# A helical minibinder against a bacterial TIR domain

The starting design was a three-helix minibinder of 93 residues, set against a TIR domain-containing protein from Pseudomonadota.

Target sequence: MPVFISHKSVDKPAALEISSYLRARGVQSYVDVLDPQLQSTDDITSVIVTRVRQCTHLMAVTSANTISSWWVPFEIGVATDQDRRISTYTLEATNLPDYLKKWPVLKTKAHLDQFIDLYQRDKVVAFSESTAARTVTSADNFHQSLKSRIGQ

Starting binder: QFSKELLQFGRILRRMKKRFKEIYEELAKKGDDDLFDDDDDLLDDFKELLKEMDRLEKLFEKAVKSGGDGSDEKEFLKEFRKFILKLRKRYKQ

Predicted complex (target, then binder):
Amino acid sequence: MPVFISHKSVDKPAALEISSYLRARGVQSYVDVLDPQLQSTDDITSVIVTRVRQCTHLMAVTSANTISSWWVPFEIGVATDQDRRISTYTLEATNLPDYLKKWPVLKTKAHLDQFIDLYQRDKVVAFSESTAARTVTSADNFHQSLKSRIGQ
Amino acid sequence: QFSKELLQFGRILRRMKKRFKEIYEELAKKGDDDLFDDDDDLLDDFKELLKEMDRLEKLFEKAVKSGGDGSDEKEFLKEFRKFILKLRKRYKQ
Repeated sequence: MPVFISHKSVDKPAALEISSYLRARGVQSYVDVLDPQLQSTDDITSVIVTRVRQCTHLMAVTSANTISSWWVPFEIGVATDQDRRISTYTLEATNLPDYLKKWPVLKTKAHLDQFIDLYQRDKVVAFSESTAARTVTSADNFHQSLKSRIGQ
Repeated sequence: QFSKELLQFGRILRRMKKRFKEIYEELAKKGDDDLFDDDDDLLDDFKELLKEMDRLEKLFEKAVKSGGDGSDEKEFLKEFRKFILKLRKRYKQ
């Protein structure tokens, strides 16, 4: 159940810290900027589509540096099309585009702990429930549950 | 009959365009309040990106209507990839 961590280059140190925090707690992550293929390819679209499909979650690390980032709508479009679980980890709470508030907005390590707890519970439930829910996606349930846990 | 990529990229384009319009509307409201000197440049950049996405959407529609030898599909896929590469180079980095 890997987490695809997306970030602007200037936010790389924060993204790596979040990745390390997740990994230390048994949550595998894929950090966008660390992929050598993304560094050397002209077909960014196919690589991102493939990587997001290989993950179960997408987490966009955002800051004041990303407030007007026209790249984020592409990754959200891919994740939504593939029914991935979406969240934002915001380094600064100001000026977040309103559309990102449709999904959980994590602001603190305490919020990230709630993400991890829910992630681990979903991992156990998904293993136990071989039959998929037919009318409500697990992504929608994840979004609603996490927003509730963090007061959103 | 259509390739998996054509349909997937078309859906992604539609979702992207929706989010771009939402951001544009949000920025346009702030610009009316005279808060930022460079808001007009952001809005102009955004308008050009919307125009590019409108052109891509027309290419997608043409590819779907054609259904033929796939030349219209190849054109859409090529132009979409170019657009995403431009977005990454200009706005991700």

The binder's first helix lay along the target from Asp81, past Phe74 and Pro73, to Tyr99. Its second helix met the target at Ser68 and Trp70, while its third ran across Thr45 and Trp71 and offered basic side chains to nearby acids. Every structure and binding effect we will look at was computed, and would need experiments to confirm it.

## The faces of helices 1 and 3

We begin with p.Arg19Met/p.Glu22Gln, for which the model expected binding to rise. The binder's Arg19 had rested on target Pro73 and Tyr99, with its positive charge close to target Lys102. Methionine kept the packing, added target Ile76 and removed the repulsion, while position 22 only grazed Tyr99 before and after. That suggests methionine was responsible, although the replacements were not tested separately. Both were carried forward into the current lead.

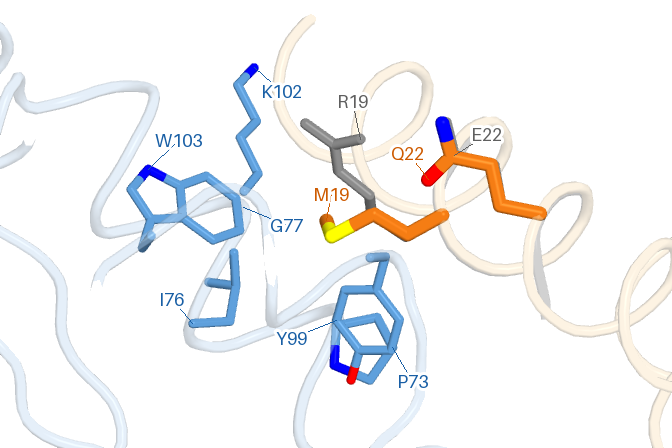
The p.Arg19Met/p.Glu22Gln replacements near target Pro73, Ile76, Tyr99 and Lys102, with old side chains gray, new ones orange and target residues blue. Each close-up shows one of several predicted models, with close polar atoms joined by dashes; a bond that most other predictions lack is treated as absent in the text.

The predicted effect of p.Arg81Val on binding was severely detrimental. In helix 3, the arginine had formed a salt bridge with target Asp43 and a hydrogen bond with target Ser46. Valine, short and nonpolar, could supply neither. The binder's Arg88 also lost its salt bridge to target Asp32, and Ile84 left target Thr45, so the damage may have spread along the helix.

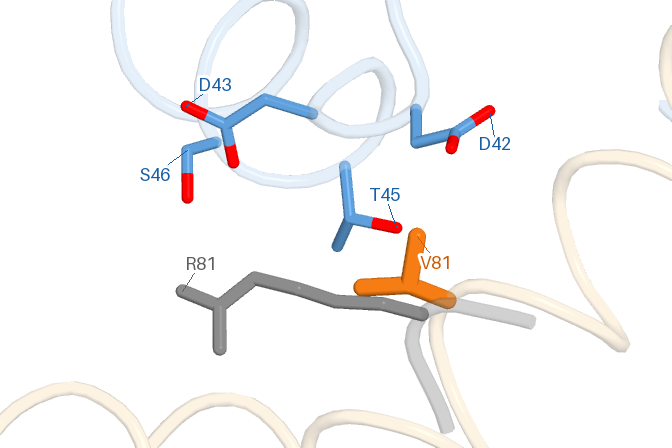
The p.Arg81Val replacement beside target Asp42, Asp43, Thr45 and Ser46.

Against the current lead, p.Ile23Tyr/p.Lys92Ala was predicted to bind about equally well. Tyrosine retained isoleucine's contacts with target Trp70 and Tyr99 and reached Ile67 and Pro97 too. Alanine gave up lysine's salt bridge to target Asp32 and its hydrogen bonds to the backbone of His7 and Ser9. A gain may have offset a loss, or neither may have mattered much. The lead was kept.

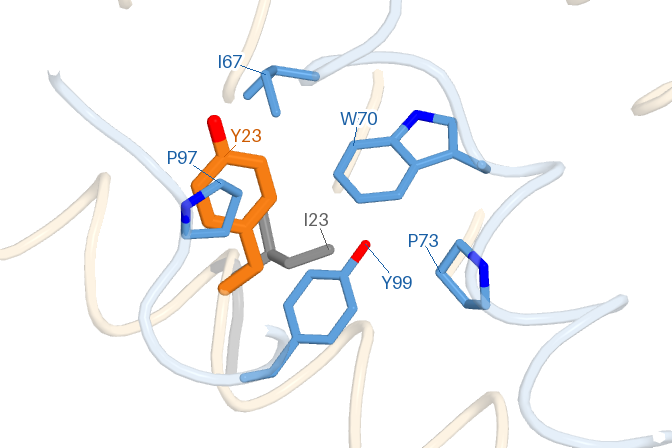
The p.Ile23Tyr replacement among target Ile67, Trp70, Pro97 and Tyr99.

With p.Arg11Leu/p.Ile84Ser, the model expected binding to fall sharply. Leucine forfeited the salt bridge from helix 1 to target Asp81. In helix 3, isoleucine had nestled against target Thr45, Trp71 and Phe74; the smaller serine hydrogen-bonded to Thr45 and still touched Phe74, but lost Trp71. Either the missing charge pair or the thinner hydrophobic packing could explain the drop.

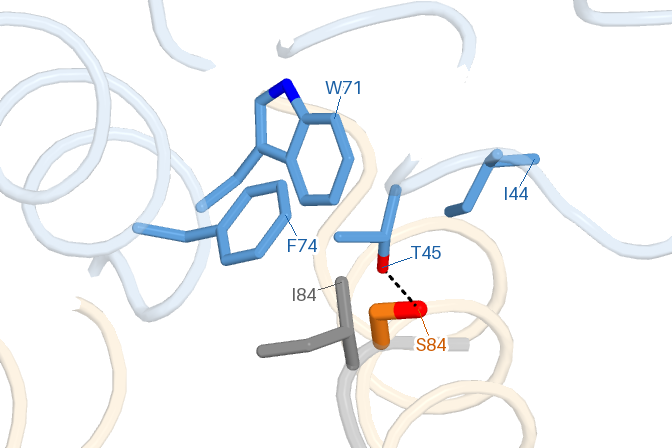
The p.Ile84Ser replacement facing target Ile44, Thr45, Trp71 and Phe74.

The computed effect of p.Arg88Tyr was essentially neutral. The binder's tyrosine lay against target Ile44 and Trp71, as the arginine had, but without the salt bridge to target Asp32. Perhaps covering that hydrophobic surface mattered more here than carrying a charge. Arginine stayed.

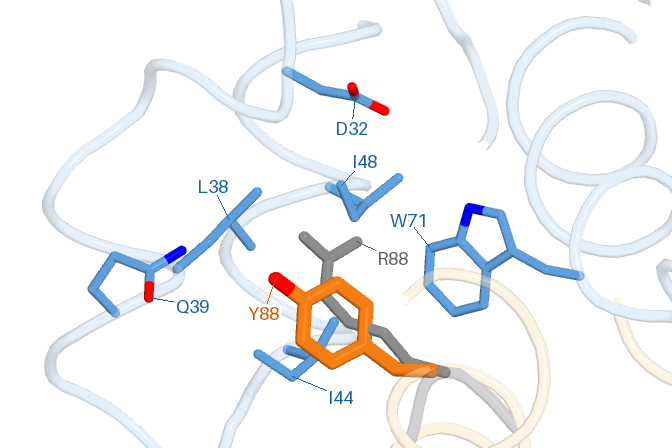
The p.Arg88Tyr replacement near target Asp32, Ile44 and Trp71.

## Along helix 1 and its neighbors

The candidate p.Phe9Tyr/p.Arg15Tyr was predicted to be on a par with the current lead. The binder's ring at position 9 stayed on target Thr45. Tyr15 covered target Gly77 and Thr80, as arginine had, and also touched Asp81. Much the same surface was covered, which may be why nothing was gained.

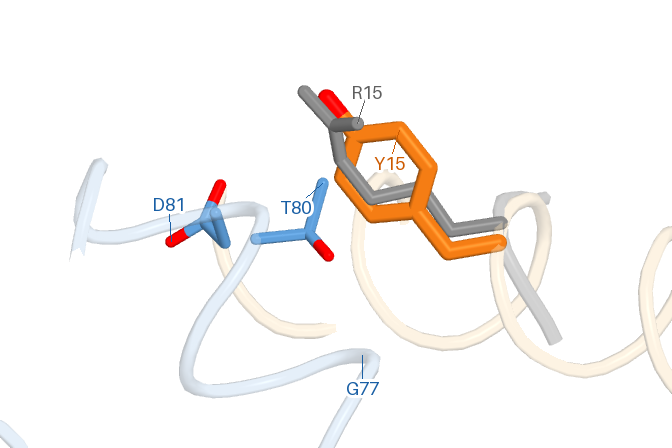
The p.Arg15Tyr replacement over target Gly77, Thr80 and Asp81.

For p.Phe20Ile, the model expected binding to hold. Both side chains packed from helix 1 against target Trp70 and Pro73, suggesting that a branched hydrocarbon could serve as well as an aromatic ring. The lead kept its phenylalanine.

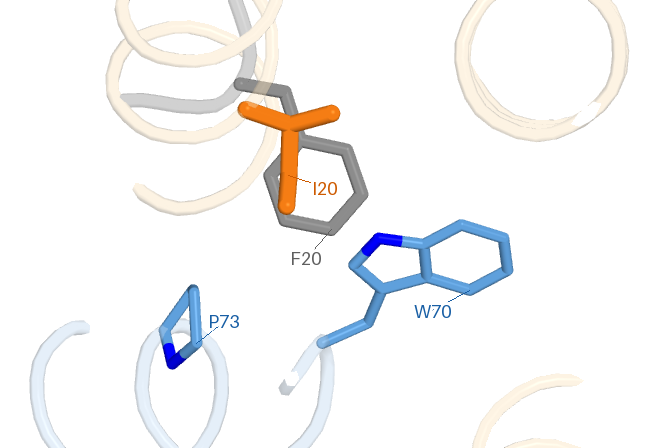
The p.Phe20Ile replacement against target Trp70 and Pro73.

The effect of p.Met19His on predicted binding was detrimental. Histidine still met target Pro73 and Tyr99 but lost Ile76, which the original arginine had also missed. Of the residues tried at binder position 19, flexible, nonpolar methionine seemed best suited to this hydrophobic patch, and it was retained.

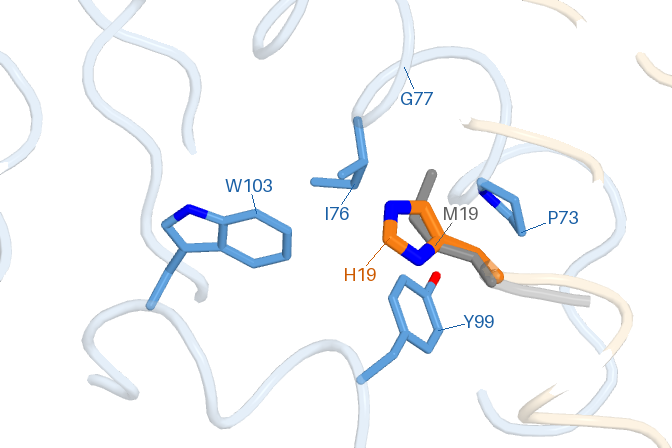
The p.Met19His replacement near target Pro73, Ile76 and Tyr99.

Compared with the current lead, p.Phe9Tyr/p.Phe80Tyr was predicted to leave binding much as it was. The binder's Tyr9 gained hydrogen bonds to target Asp43 and the Ser46 backbone. Tyr80 gained one to target Thr45 but lost contact with Phe74. New hydrogen bonds often replace bonds to water, which may explain why they brought no clear benefit.

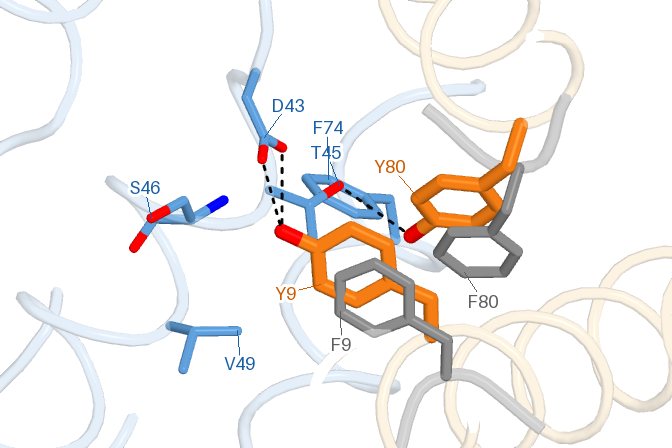
The p.Phe9Tyr/p.Phe80Tyr replacements around target Asp43, Thr45, Ser46 and Phe74.

For p.Ile12Lys/p.Phe46Tyr, expected binding fell steeply, and the model could not place the binder reliably. Before the change, the binder's Ile12 had sat on target Phe74, Gly77, Val78 and Asp81, and its Phe46, in helix 2, on target Trp70. Burying a lysine charge in the largely hydrophobic Ile12 site is a plausible cause, but there were no dependable new contacts to inspect, and the tyrosine could have contributed.

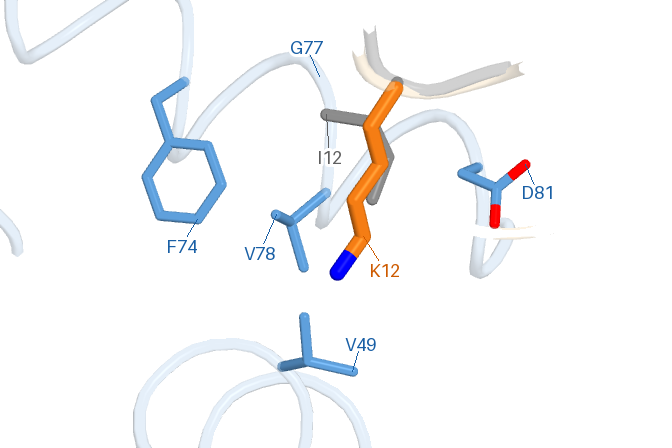
The p.Ile12Lys replacement, laid onto the earlier design's pose, near target Phe74, Gly77, Val78 and Asp81.

## Toward the end of helix 3

The modelled effect of p.Leu85Asn/p.Lys92Glu was about neutral. Asparagine traded leucine's packing on target Asp42 for a hydrogen bond to its backbone. Glutamate made no lasting contact, giving up lysine's links to target His7, Ser9, Asp32 and Trp71. Neither replacement was kept. Together with the earlier alanine candidate, this suggested that the binder's Lys92 was dispensable, though both tests included another change.

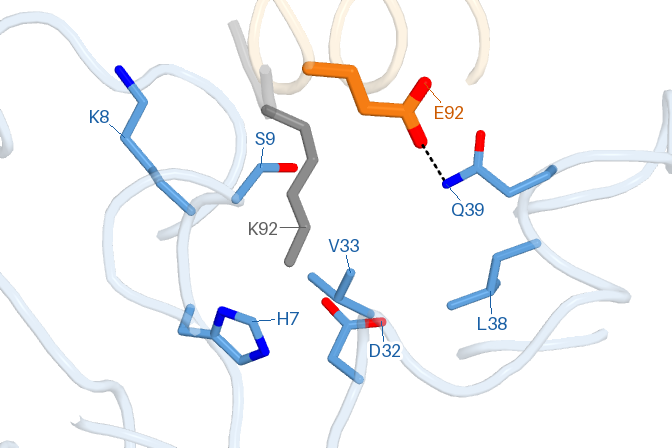
The p.Lys92Glu replacement near target His7, Ser9 and Asp32.

Against the current lead, p.Tyr91Asp was predicted to make a better binder. Tyrosine had leaned on target Trp70. Aspartate instead met target Lys8, Ser9 and Trp71, and hydrogen-bonded to the Ser9 backbone. A small acidic group probably suited this polar loop, with a lysine nearby. Farther back along the helix, the binder's Ile84 gained contact with target Ile44. Asp91 was carried forward into the new lead.

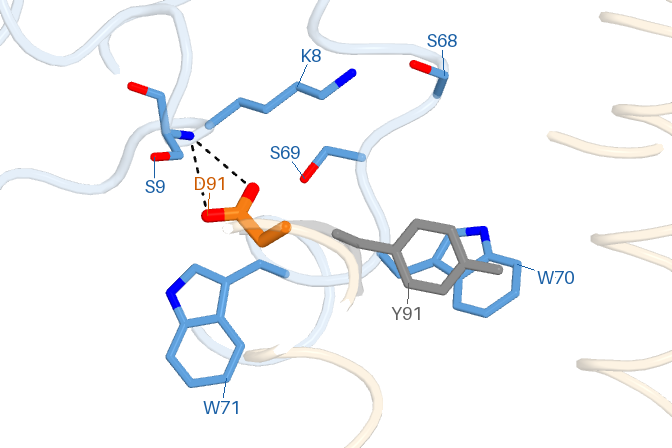
The p.Tyr91Asp replacement among target Lys8, Ser9, Trp70 and Trp71.

## From the target's Thr80 to its Trp70 and beyond

With p.Arg15Leu, the model expected binding to stay level. Leucine preserved the packing from helix 1 onto target Gly77, Thr80 and Asp81, losing arginine's hydrogen bond to Thr80. As with tyrosine earlier, covering this surface seemed sufficient without a positive charge. Arginine remained in the lead.

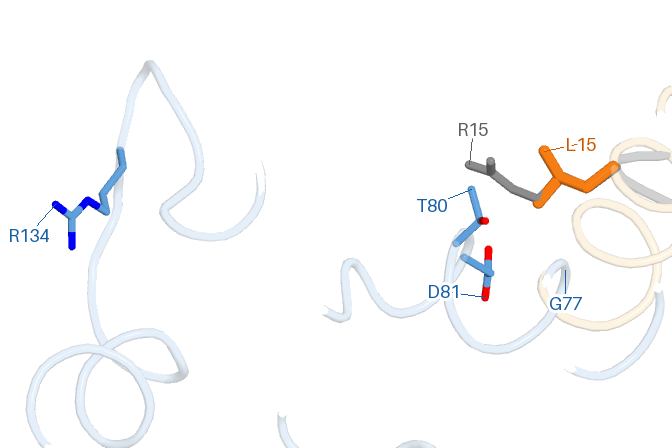
The p.Arg15Leu replacement over target Gly77, Thr80 and Asp81.

The predicted effect of p.Asp45Glu was negligible. In helix 2, aspartate had rested against target Trp70, whereas the longer glutamate only brushed it. That contact probably contributed little, and the replacement was not adopted.

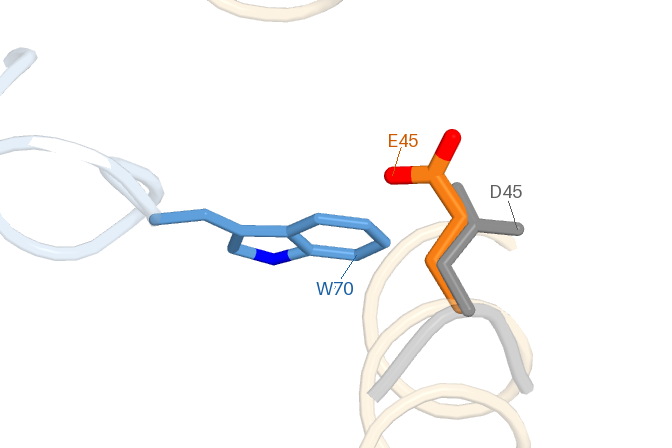
The p.Asp45Glu replacement beside target Trp70.

Relative to the current lead, p.Asp91Phe was predicted to give a poorer binder. Like the original tyrosine, phenylalanine settled on target Trp70, abandoning Lys8, Ser9 and Trp71. The binder's Arg90 also lost its contact with Trp70 and its hydrogen bond to the target's Ser68 backbone. Both aromatic residues thus trailed aspartate, supporting the idea that this position did better engaging the polar loop.

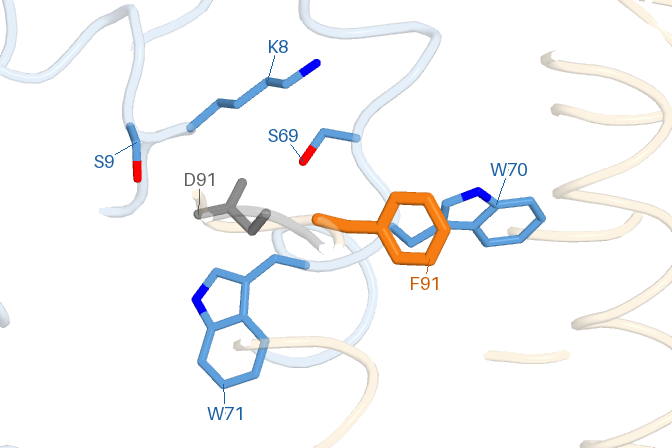
The p.Asp91Phe replacement near target Lys8, Ser9, Trp70 and Trp71.

For p.Phe46Ile/p.Leu49Pro, the model expected binding to hold. Isoleucine kept phenylalanine's contact with target Trp70 but lost Ser68, and proline scarcely reached the Trp70 ring on which leucine had packed. Proline usually disrupts a helix, so the contacts do not readily explain this tolerance in helix 2. The lead stayed as it was.

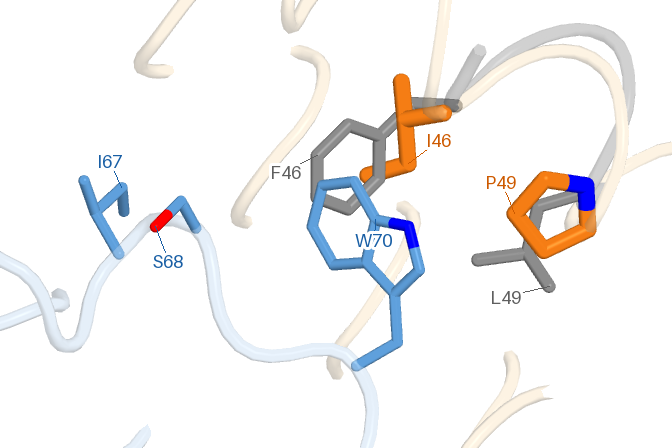
The p.Phe46Ile/p.Leu49Pro replacements near target Ile67, Ser68 and Trp70.

The computed effect of p.Phe36Met was neutral. This position lay in a binder loop, and neither side chain made lasting contact with the target, which probably explains the indifference.

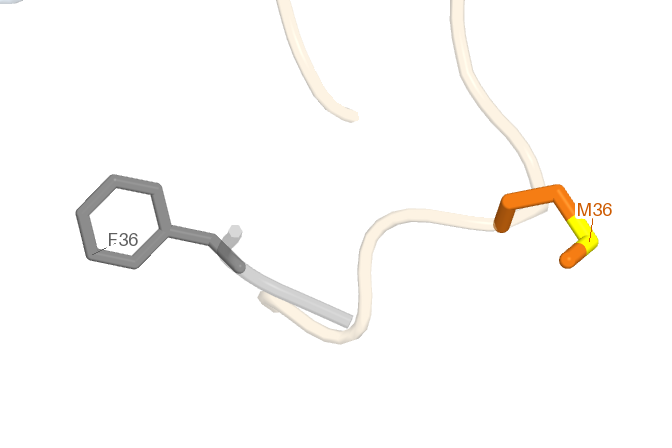
The p.Phe36Met replacement, with the old binder laid onto the new pose and no target residue close enough to be drawn.

## The interface as a whole

The best design overall was p.Arg19Met/p.Glu22Gln/p.Tyr91Asp. It was predicted to bind far better than the starting design, and its interface was modelled with confidence.

Final binder: QFSKELLQFGRILRRMKKMFKQIYEELAKKGDDDLFDDDDDLLDDFKELLKEMDRLEKLFEKAVKSGGDGSDEKEFLKEFRKFILKLRKRDKQ

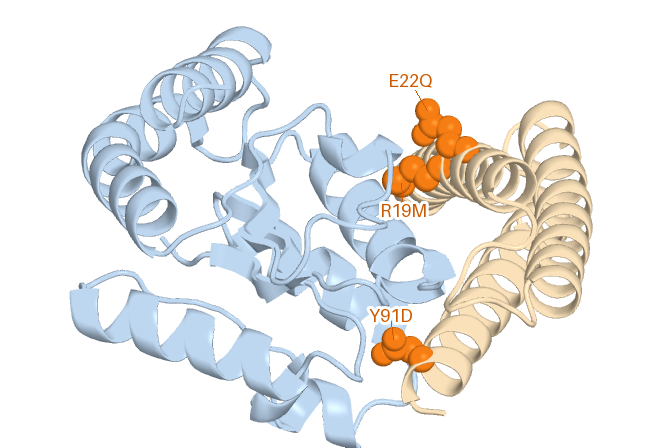
The whole final complex, with the target pale blue, the binder pale orange and side chains that differ from the start as orange spheres.

So what did this target want? The predictions favored hydrophobic packing across the middle of the site, with well-placed polar groups around it. The clearest preferences were for methionine at binder position 19, against target Pro73, Ile76 and Tyr99; arginine at 81, paired with target Asp43; and aspartate at 91, beside target Lys8 and Ser9. They also favored keeping the binder's Ile12 and Ile84 on target Phe74, and its Arg11 paired with target Asp81, although that evidence came only from paired replacements.

There was more freedom at binder positions 15, 20 and 88, where the alternatives tried preserved the packing, and apparently at 92. The predictions argued against valine at 81, histidine at 19 and aromatic rings at 91, and more tentatively against a charge at 12 or a small polar residue at 84. Extra contacts did not by themselves mean stronger predicted binding: what the model seemed to reward was a side chain matched to the chemistry of the patch it faced.